Sequence edits in a minibinder against an Ekhidna response regulator receiver domain

The starting design is a helical minibinder of 77 residues, directed against a response regulator receiver domain-containing protein from Ekhidna. All structures and outcomes described here are computed rather than measured, with each effect judged at the predicted interface.

The target sequence, which may be one domain of the full protein, is: MLIDDDDIVNSINSVIIKHAKFADEVDTINNVPNALEFLNEAKSKGNSPDVIFLDLNMPGLDGWDFMDEYEKLEIKESSKVVMLTSSISSKDEERAASSNYITAFISKPLSPELLESIYESHLA

The starting binder sequence is: SKRAMKFVGVLLELRARLIKQARKKFAKQPDEDGETKEEREQKFINRIITKVKNTIVDYLKQVAEPGQLEEVLRLFQ

Co-folded model of the target and the binder:
Amino acid sequence: MLIDDDDIVNSINSVIIKHAKFADEVDTINNVPNALEFLNEAKSKGNSPDVIFLDLNMPGLDGWDFMDEYEKLEIKESSKVVMLTSSISSKDEERAASSNYITAFISKPLSPELLESIYESHLA
Amino acid sequence: SKRAMKFVGVLLELRARLIKQARKKFAKQPDEDGETKEEREQKFINRIITKVKNTIVDYLKQVAEPGQLEEVLRLFQ
């Protein structure tokens, strides 16, 4: 699952994920409310996504707003959350490290090499 | 490296697809708010070009030597 407000970026990241054979199907959502609705519906069907790629920097409600609501869901441990940012700040890095629900906090861009590393470290 | 250039090729193929899709999308739109559909189309295409270029450049900075990066950048001219 990809959460990013930019549909061009979602298209790029979907191709990267498929090229690396990280996943066969990729759901893209371009805002926080729709992402949370999708996850609530997936919970009711017992089919939460395995991995969520969450862009930190979104207008309006951002990646931290998503995490604040996601942590309240009964399925908050069903998916591995990978946060993506264009620029890592020490404040964001510390906040990510203190969360029990963030699997990785990484700098964009996604790449086949990075996805292989994520798979080997957290999913294998 | 051969693997890196194959991945760059995949991203360039995506760029071509997104541009083609954008041209179809904007061909059906009316003019709005003092901009023609052609002006909105070109702005969107420029965003596609920029986003794909930046992804390729940032990737190659991580996996390629500086001389290889500059050689690939000439292909965007």

The binder lays its first two helices against a largely helical surface of the target. On helix 1, binder Phe7 lies against target Ile16, His19 and Pro112. Binder Val10 meets target His19, binder Leu11 meets target Ile16, binder Leu14 covers target Ile12 and Val15, and binder Leu18 reaches target Ser11. On helix 2, binder Phe44, Arg47, Ile48 and Lys51 gather around target Ile8, while binder Val52 rests on target Ile12 and binder Asp58 on target Pro109.

Polar contacts flank this mostly hydrophobic strip. At one end, binder Arg47 and Lys51 form salt bridges with target Asp6. At the other, binder Arg3 pairs with target Glu116, and binder Tyr59 hydrogen-bonds to target Glu113.

1. The first design combines K51N and D58V in helix 2, and predicted binding is about the same as for the start. Binder Lys51 pairs with target Asp6 and lies along target Ile8 and Val9, whereas the shorter, neutral asparagine keeps only the Ile8 contact. Binder Val58 meets target Pro109 as the aspartate does, and binder Thr55 now joins it there. Either the salt bridge matters little or the changes near the proline offset its loss. The start remains the running best.

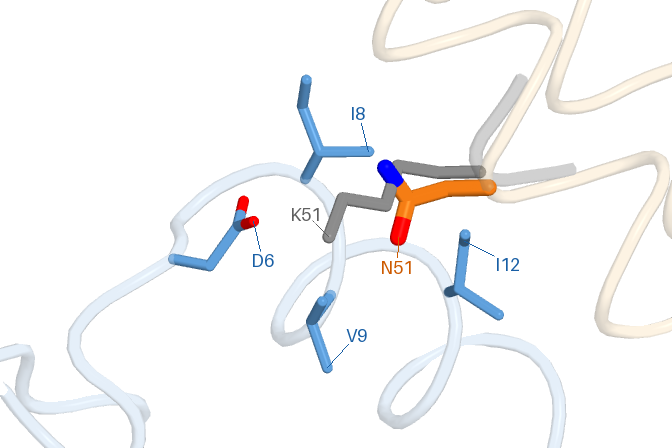
K51N is shown with the old side chain in gray, the new one in orange, and target Asp6, Ile8, Val9 and Ile12 in blue. Each close-up shows one of several predicted models, with close polar atoms joined by dashes; some don't hold up in repeat predictions, and the text doesn't count them.

2. Y59R, in helix 2, is predicted to impair binding. Binder Tyr59 rests against target Ser111 and Glu113 and hydrogen-bonds to the latter. Arginine replaces these contacts with a salt bridge to the same glutamate, and binder Phe7 loses touch with target His19. The fit of the ring appears to be worth more here than a complementary charge, and the tyrosine stays.

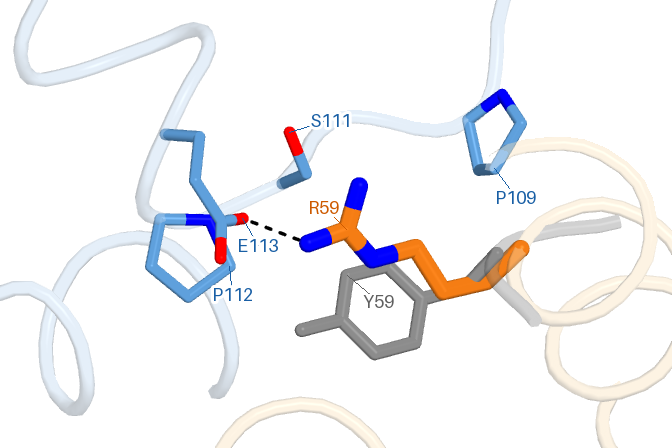
Y59R is shown beside target Pro109, Ser111, Pro112 and Glu113.

3. With L18E in helix 1, predicted binding is essentially unchanged. Binder Leu18 sits against target Ser11, which the glutamate only grazes. Contact between a leucine and a small polar residue probably contributes little, which would explain why loosening it is tolerated. The edit is not kept.

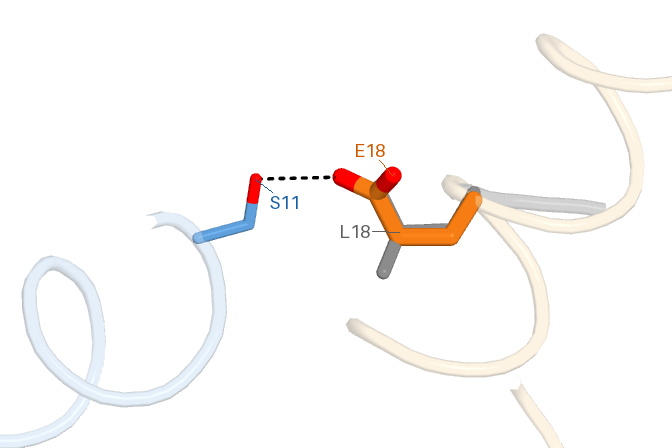
L18E is shown next to target Ser11.

4. F44Y and I49N, both in helix 2, are together predicted to improve binding. Binder Phe44 contacts only target Ile8. Tyrosine preserves that contact, extends to target Asp7 and forms a hydrogen bond with it. Binder position 49 has no stable contact with the target as either isoleucine or asparagine. A ring carrying a hydroxyl plausibly suits this border between hydrophobic and acidic residues, although neither edit is tested alone and the gain belongs to the pair. Both are carried forward in the new running best.

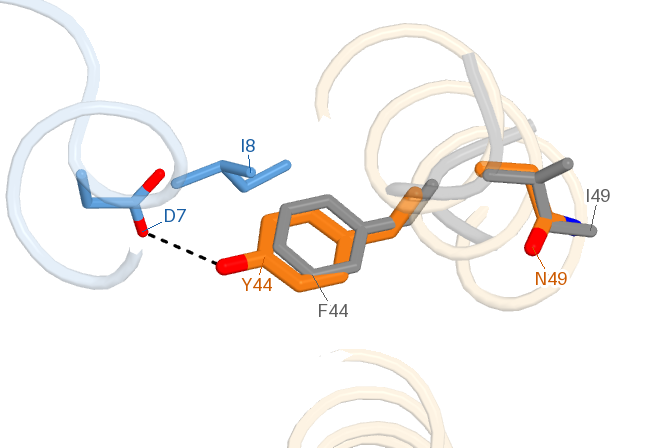
F44Y and I49N are shown with target Asp7 and Ile8.

5. R17H, in helix 1, is expected neither to help nor to hurt. Binder Arg17 only brushes target Val15, and the shorter histidine makes no lasting contact. The arginine's length and charge thus seem to add little to the interface, and the running best is unchanged.

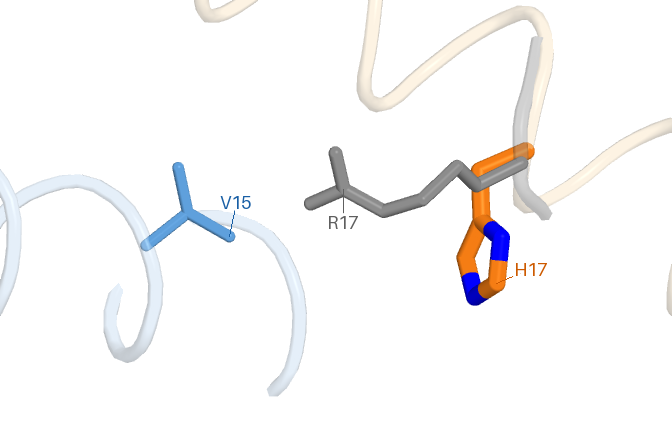
R17H is shown near target Val15.

6. V10A, also in helix 1, leaves predicted binding about where it is. Binder Val10 rests on target His19, while alanine makes only glancing contact with target Val15 and His19. Binder Leu11 also loses its contact with target Ile16. This part of the interface apparently tolerates somewhat thinner packing, but the edit is not adopted.

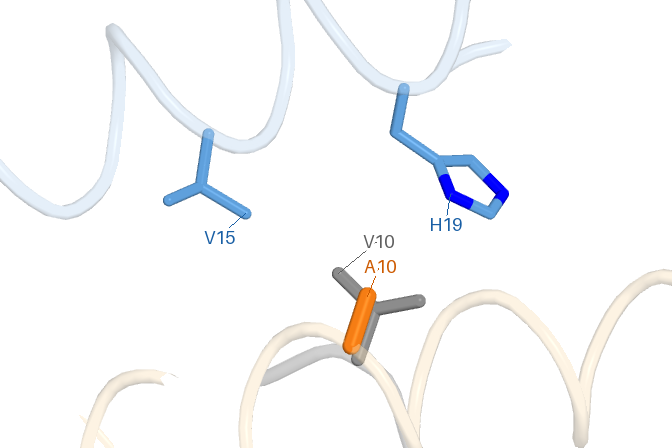
V10A is shown with target Val15 and His19.

7. The helix 2 edit T55Q has no appreciable effect on predicted binding. Binder Thr55 is just within reach of target Ile12, Ile16 and Pro109. The longer glutamine settles against both isoleucines and hydrogen-bonds to the backbone of target Leu110. Meanwhile, binder Val10 and Leu11 lose their respective contacts with target His19 and Ile16, so gains on one helix may be cancelled by losses on the other. Threonine is retained.

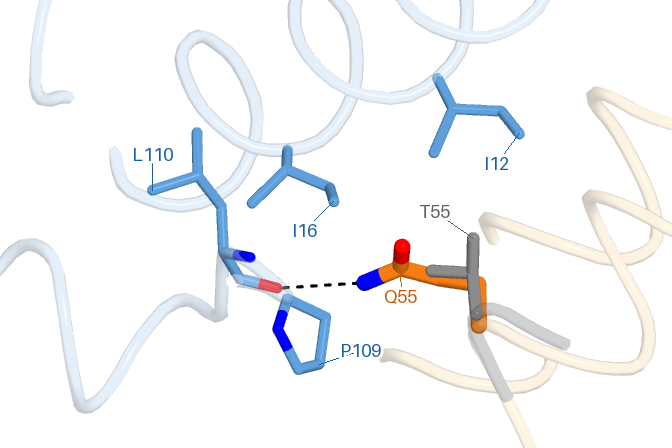
T55Q is shown among target Ile12, Ile16, Pro109 and Leu110.

8. A design carrying P30G is predicted to bind about as well as the running best. This binder position lies in a loop, and neither residue engages the target. Glycine generally allows a backbone more freedom than proline, but no consequence is evident at the interface, and the edit is set aside.

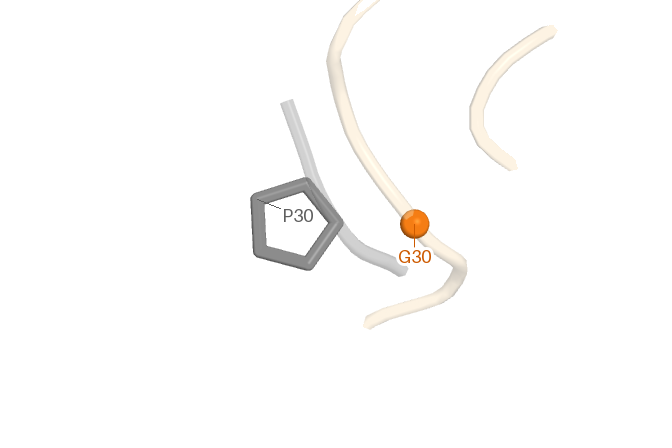
P30G is shown, with no target residue close enough to be drawn.

9. When F7D in helix 1 is combined with K51M in helix 2, predicted binding is much weaker. Binder Phe7 spans target Ile16, His19 and Pro112. Aspartate still meets the proline and hydrogen-bonds to the histidine, but it gives up the isoleucine and brings a negative charge close to target Glu113. Binder Met51 lies against target Asp6, Ile8 and Val9 without the lysine's salt bridge. Since design 1 also loses that bridge with little net effect, lost packing and charge repulsion at binder position 7 are the likelier causes, though the edits are not separated. Neither is kept.

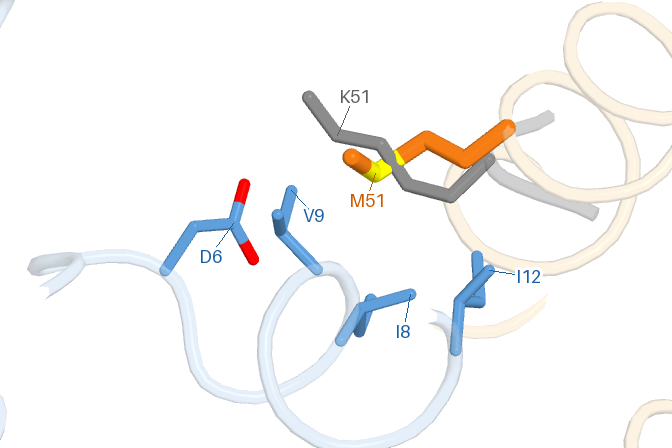
K51M is shown with target Asp6, Ile8, Val9 and Ile12.

10. Pairing R17Y in helix 1 with Q62M in helix 2 makes little difference to predicted binding. Tyrosine gives up the faint contact of binder Arg17 with target Val15 and finds no stable partner. At binder position 62, glutamine and methionine both lie against target Pro109. The more hydrophobic side chains seem to find no new surface to cover, and the running best stands.

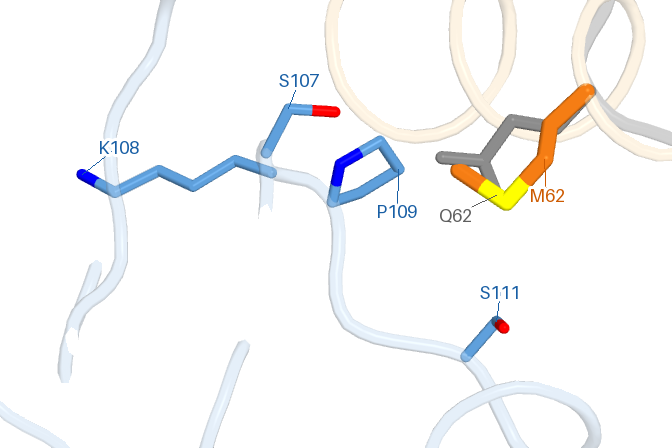
Q62M is shown beside target Ser107, Lys108, Pro109 and Ser111.

11. Q68L, in helix 3, is expected to help binding. Neither glutamine nor leucine at this binder position makes a persistent contact with the target, so direct contacts do not explain the gain. Elsewhere, binder Lys6 comes to rest against target His19. Leucine may alter how the binder's own helices fit together and thereby adjust helix 1, but this is an inference. The edit joins F44Y and I49N in the running best.

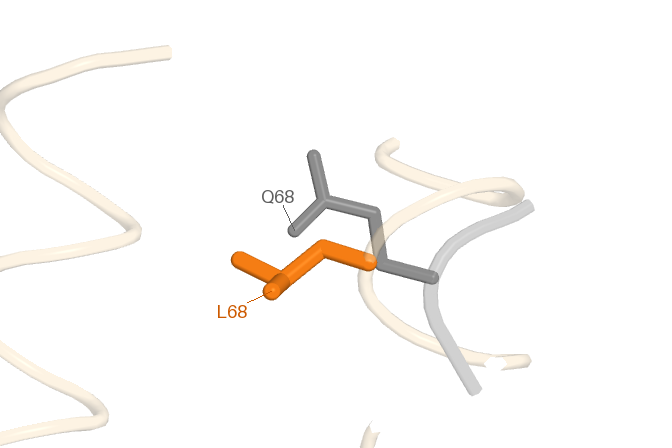
Q68L is shown, with no target residue near enough to appear.

12. V10A, now made in the binder carrying Leu68, again leaves predicted binding about level. Alanine trades the valine's contact with target His19 for a light touch on target Val15 and His19. Binder Lys6 and Leu11 lose their contacts with target His19 and Ile16, respectively, while binder Leu14 gains one with target Ser11. The repeated result suggests that the valine's bulk is dispensable, although it stays in the running best.

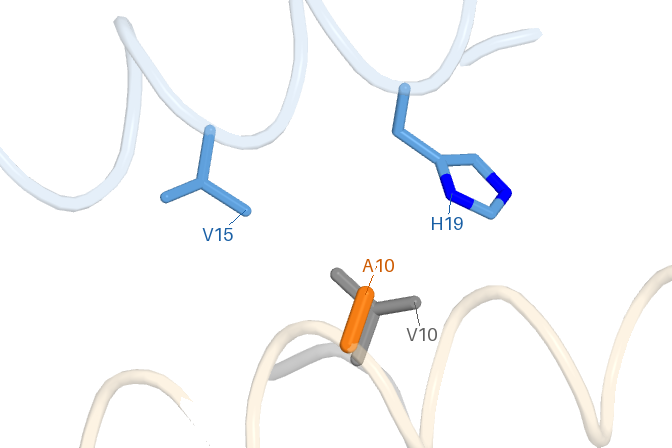
V10A is shown alongside target Val15 and His19.

13. Predicted binding is little affected by D58A in helix 2. Like binder Asp58, alanine lies against target Pro109. Valine does the same in design 1, so this contact appears to need no charge, as befits the nonpolar ring of a proline. The edit is not carried forward.

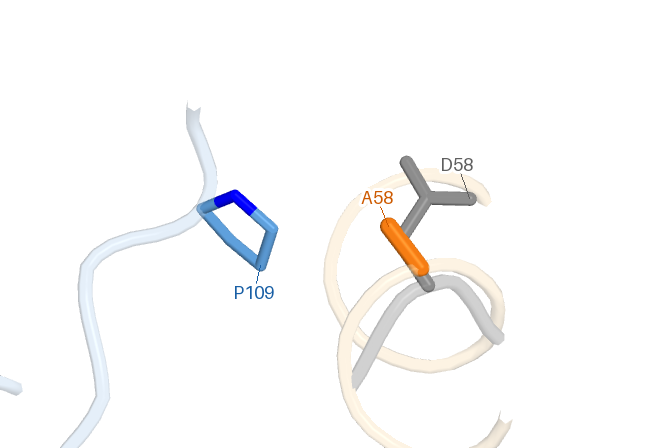
D58A is shown next to target Pro109.

14. V10A and Q62M together are predicted to be roughly neutral for binding. Binder Ala10 again only skims target Val15 and His19, with the same shifts at binder Lys6, Leu11 and Leu14 as in design 12. In the current running best, binder Gln62 lightly touches target Ser111, and methionine adds an equally faint contact with target Glu113. Binder Tyr44 also loses its hydrogen bond to target Asp7, which cautions against attributing the gain in design 4 to that bond alone. Neither edit is retained.

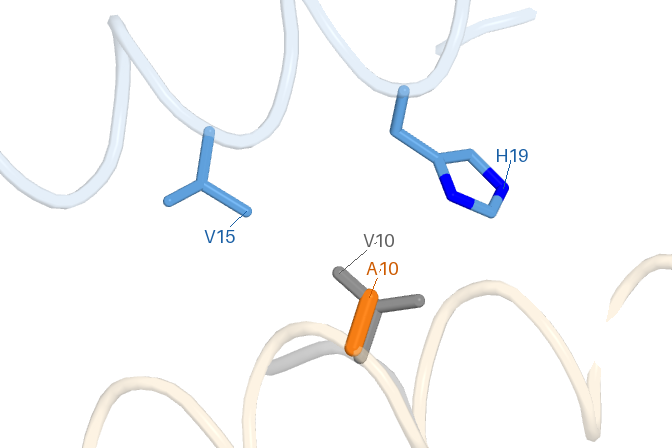
V10A is shown in relation to target Val15 and His19.

15. Q21E, in helix 1, is expected to leave binding much as it is. Neither binder Gln21 nor the similarly sized glutamate holds a contact with the target, so the added negative charge presumably has no close partner there to attract or repel. Glutamine remains.

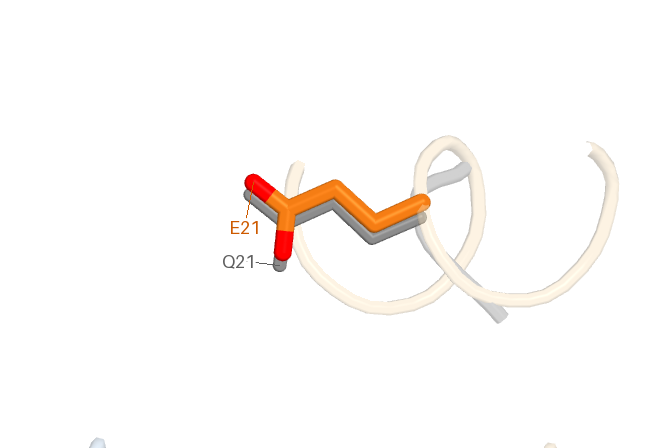
Q21E is shown, with no target residue within drawing range.

16. On its own, Q62M produces no clear change in predicted binding. The slight contact of binder Gln62 with target Ser111 gives way to methionine resting on target Pro109. Together with designs 10 and 14, this suggests that a methionine beside this target loop offers no advantage over glutamine. The running best is unchanged.

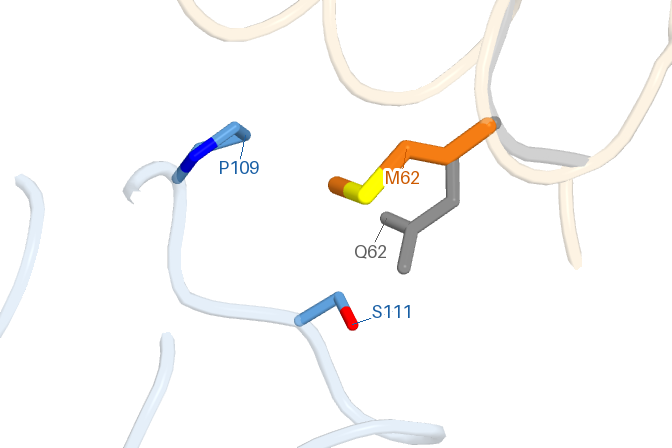
Q62M is shown with target Pro109 and Ser111.

17. I48Y, in helix 2, is predicted to impair binding severely. Both binder Ile48 and the tyrosine contact target Ile8, but the surroundings change. Binder Leu18 parts from target Ser11, and binder Tyr44 loses both its packing and its hydrogen bond with target Asp7. The large ring probably fits poorly in a space suited to isoleucine and disturbs the seating of this end of the binder. The edit is discarded.

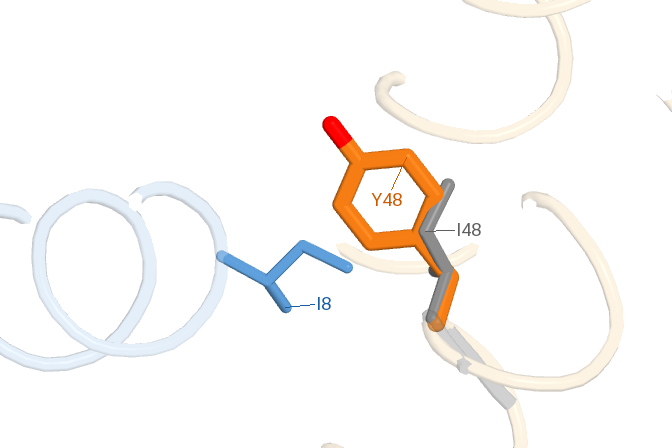
I48Y is shown against target Ile8.

18. With E70A in helix 3, predicted binding holds steady. Binder position 70 makes no sustained contact with the target before or after the edit, so its charge seems unimportant to the interface. Glutamate is kept.

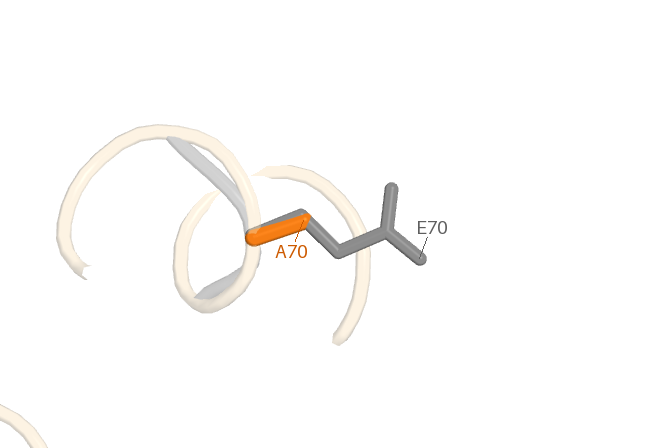
E70A is shown, with no target residue close enough to include.

19. The adjacent helix 2 edits R47W and I48Q are expected to hurt binding greatly. Tryptophan lies against target Asp6 and Ile8 but cannot reproduce the salt bridge from binder Arg47 to that aspartate. Binder Gln48 still meets target Ile8, now with a polar side chain in place of a hydrocarbon. Binder Leu11 and Leu18 lose their respective contacts with target Ile16 and Ser11, and the hydrogen bond from binder Tyr44 to target Asp7 disappears. Design 17 suggests that binder position 48 is sensitive, but either edit or both could be responsible here. Neither is carried forward.

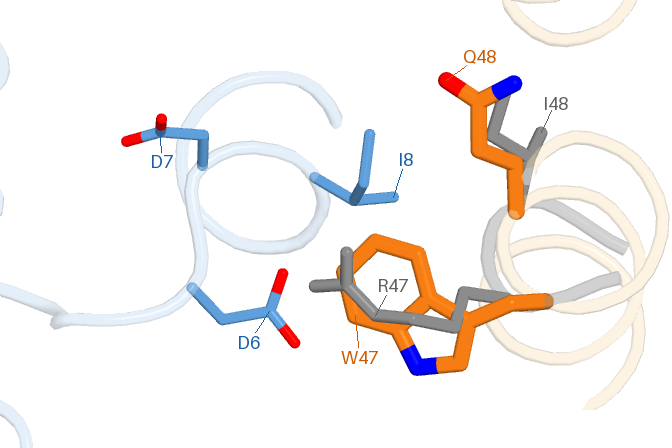
R47W and I48Q are shown with target Asp6, Asp7 and Ile8.

The best design overall is design 11, which carries F44Y, I49N and Q68L. Its predicted binding is far stronger than that of the start, and its interface is modelled with confidence.

Its sequence is: SKRAMKFVGVLLELRARLIKQARKKFAKQPDEDGETKEEREQKYINRINTKVKNTIVDYLKQVAEPGLLEEVLRLFQ

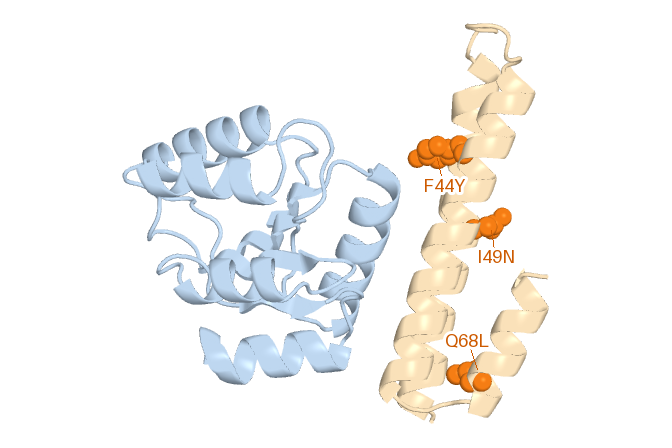
The final complex is shown with the target in pale blue, the binder in pale orange, and the side chains that differ from the start as orange spheres.

The predictions favor a binder that covers the target's hydrophobic strip of Ile8, Ile12, Val15 and Ile16 with well-fitted nonpolar side chains. The clearest preference is at binder position 48, where a compact, branched isoleucine suits target Ile8. Phenylalanine at binder position 7 also appears important, spanning target Ile16, His19 and Pro112, although the evidence comes from a paired edit. Binder Leu11, Leu14 and Val52 fill the space between them but are not themselves varied.

At the margins, the predictions favor aromatic residues that can also form hydrogen bonds, namely binder Tyr59 beside target Glu113 and, in combination with Asn49, binder Tyr44 beside target Asp7. The best design also meets the target's acidic residues with positive charge, from binder Arg47 and Lys51 to target Asp6 and from binder Arg3 to target Glu113 and Glu116, though no single bridge is shown to be essential. Leucine is favored at binder position 68 despite making no direct contact. Binder positions 10, 17, 18, 21, 30, 55, 58, 62 and 70 accept the substitutions tried without predicted benefit.

The predictions argue against a bulky ring at binder position 48 and against exchanging binder Tyr59 for arginine. On the evidence of paired edits, they also disfavor an acidic residue at binder position 7, close to target Glu113, and a polar residue at binder position 48 combined with tryptophan in place of Arg47.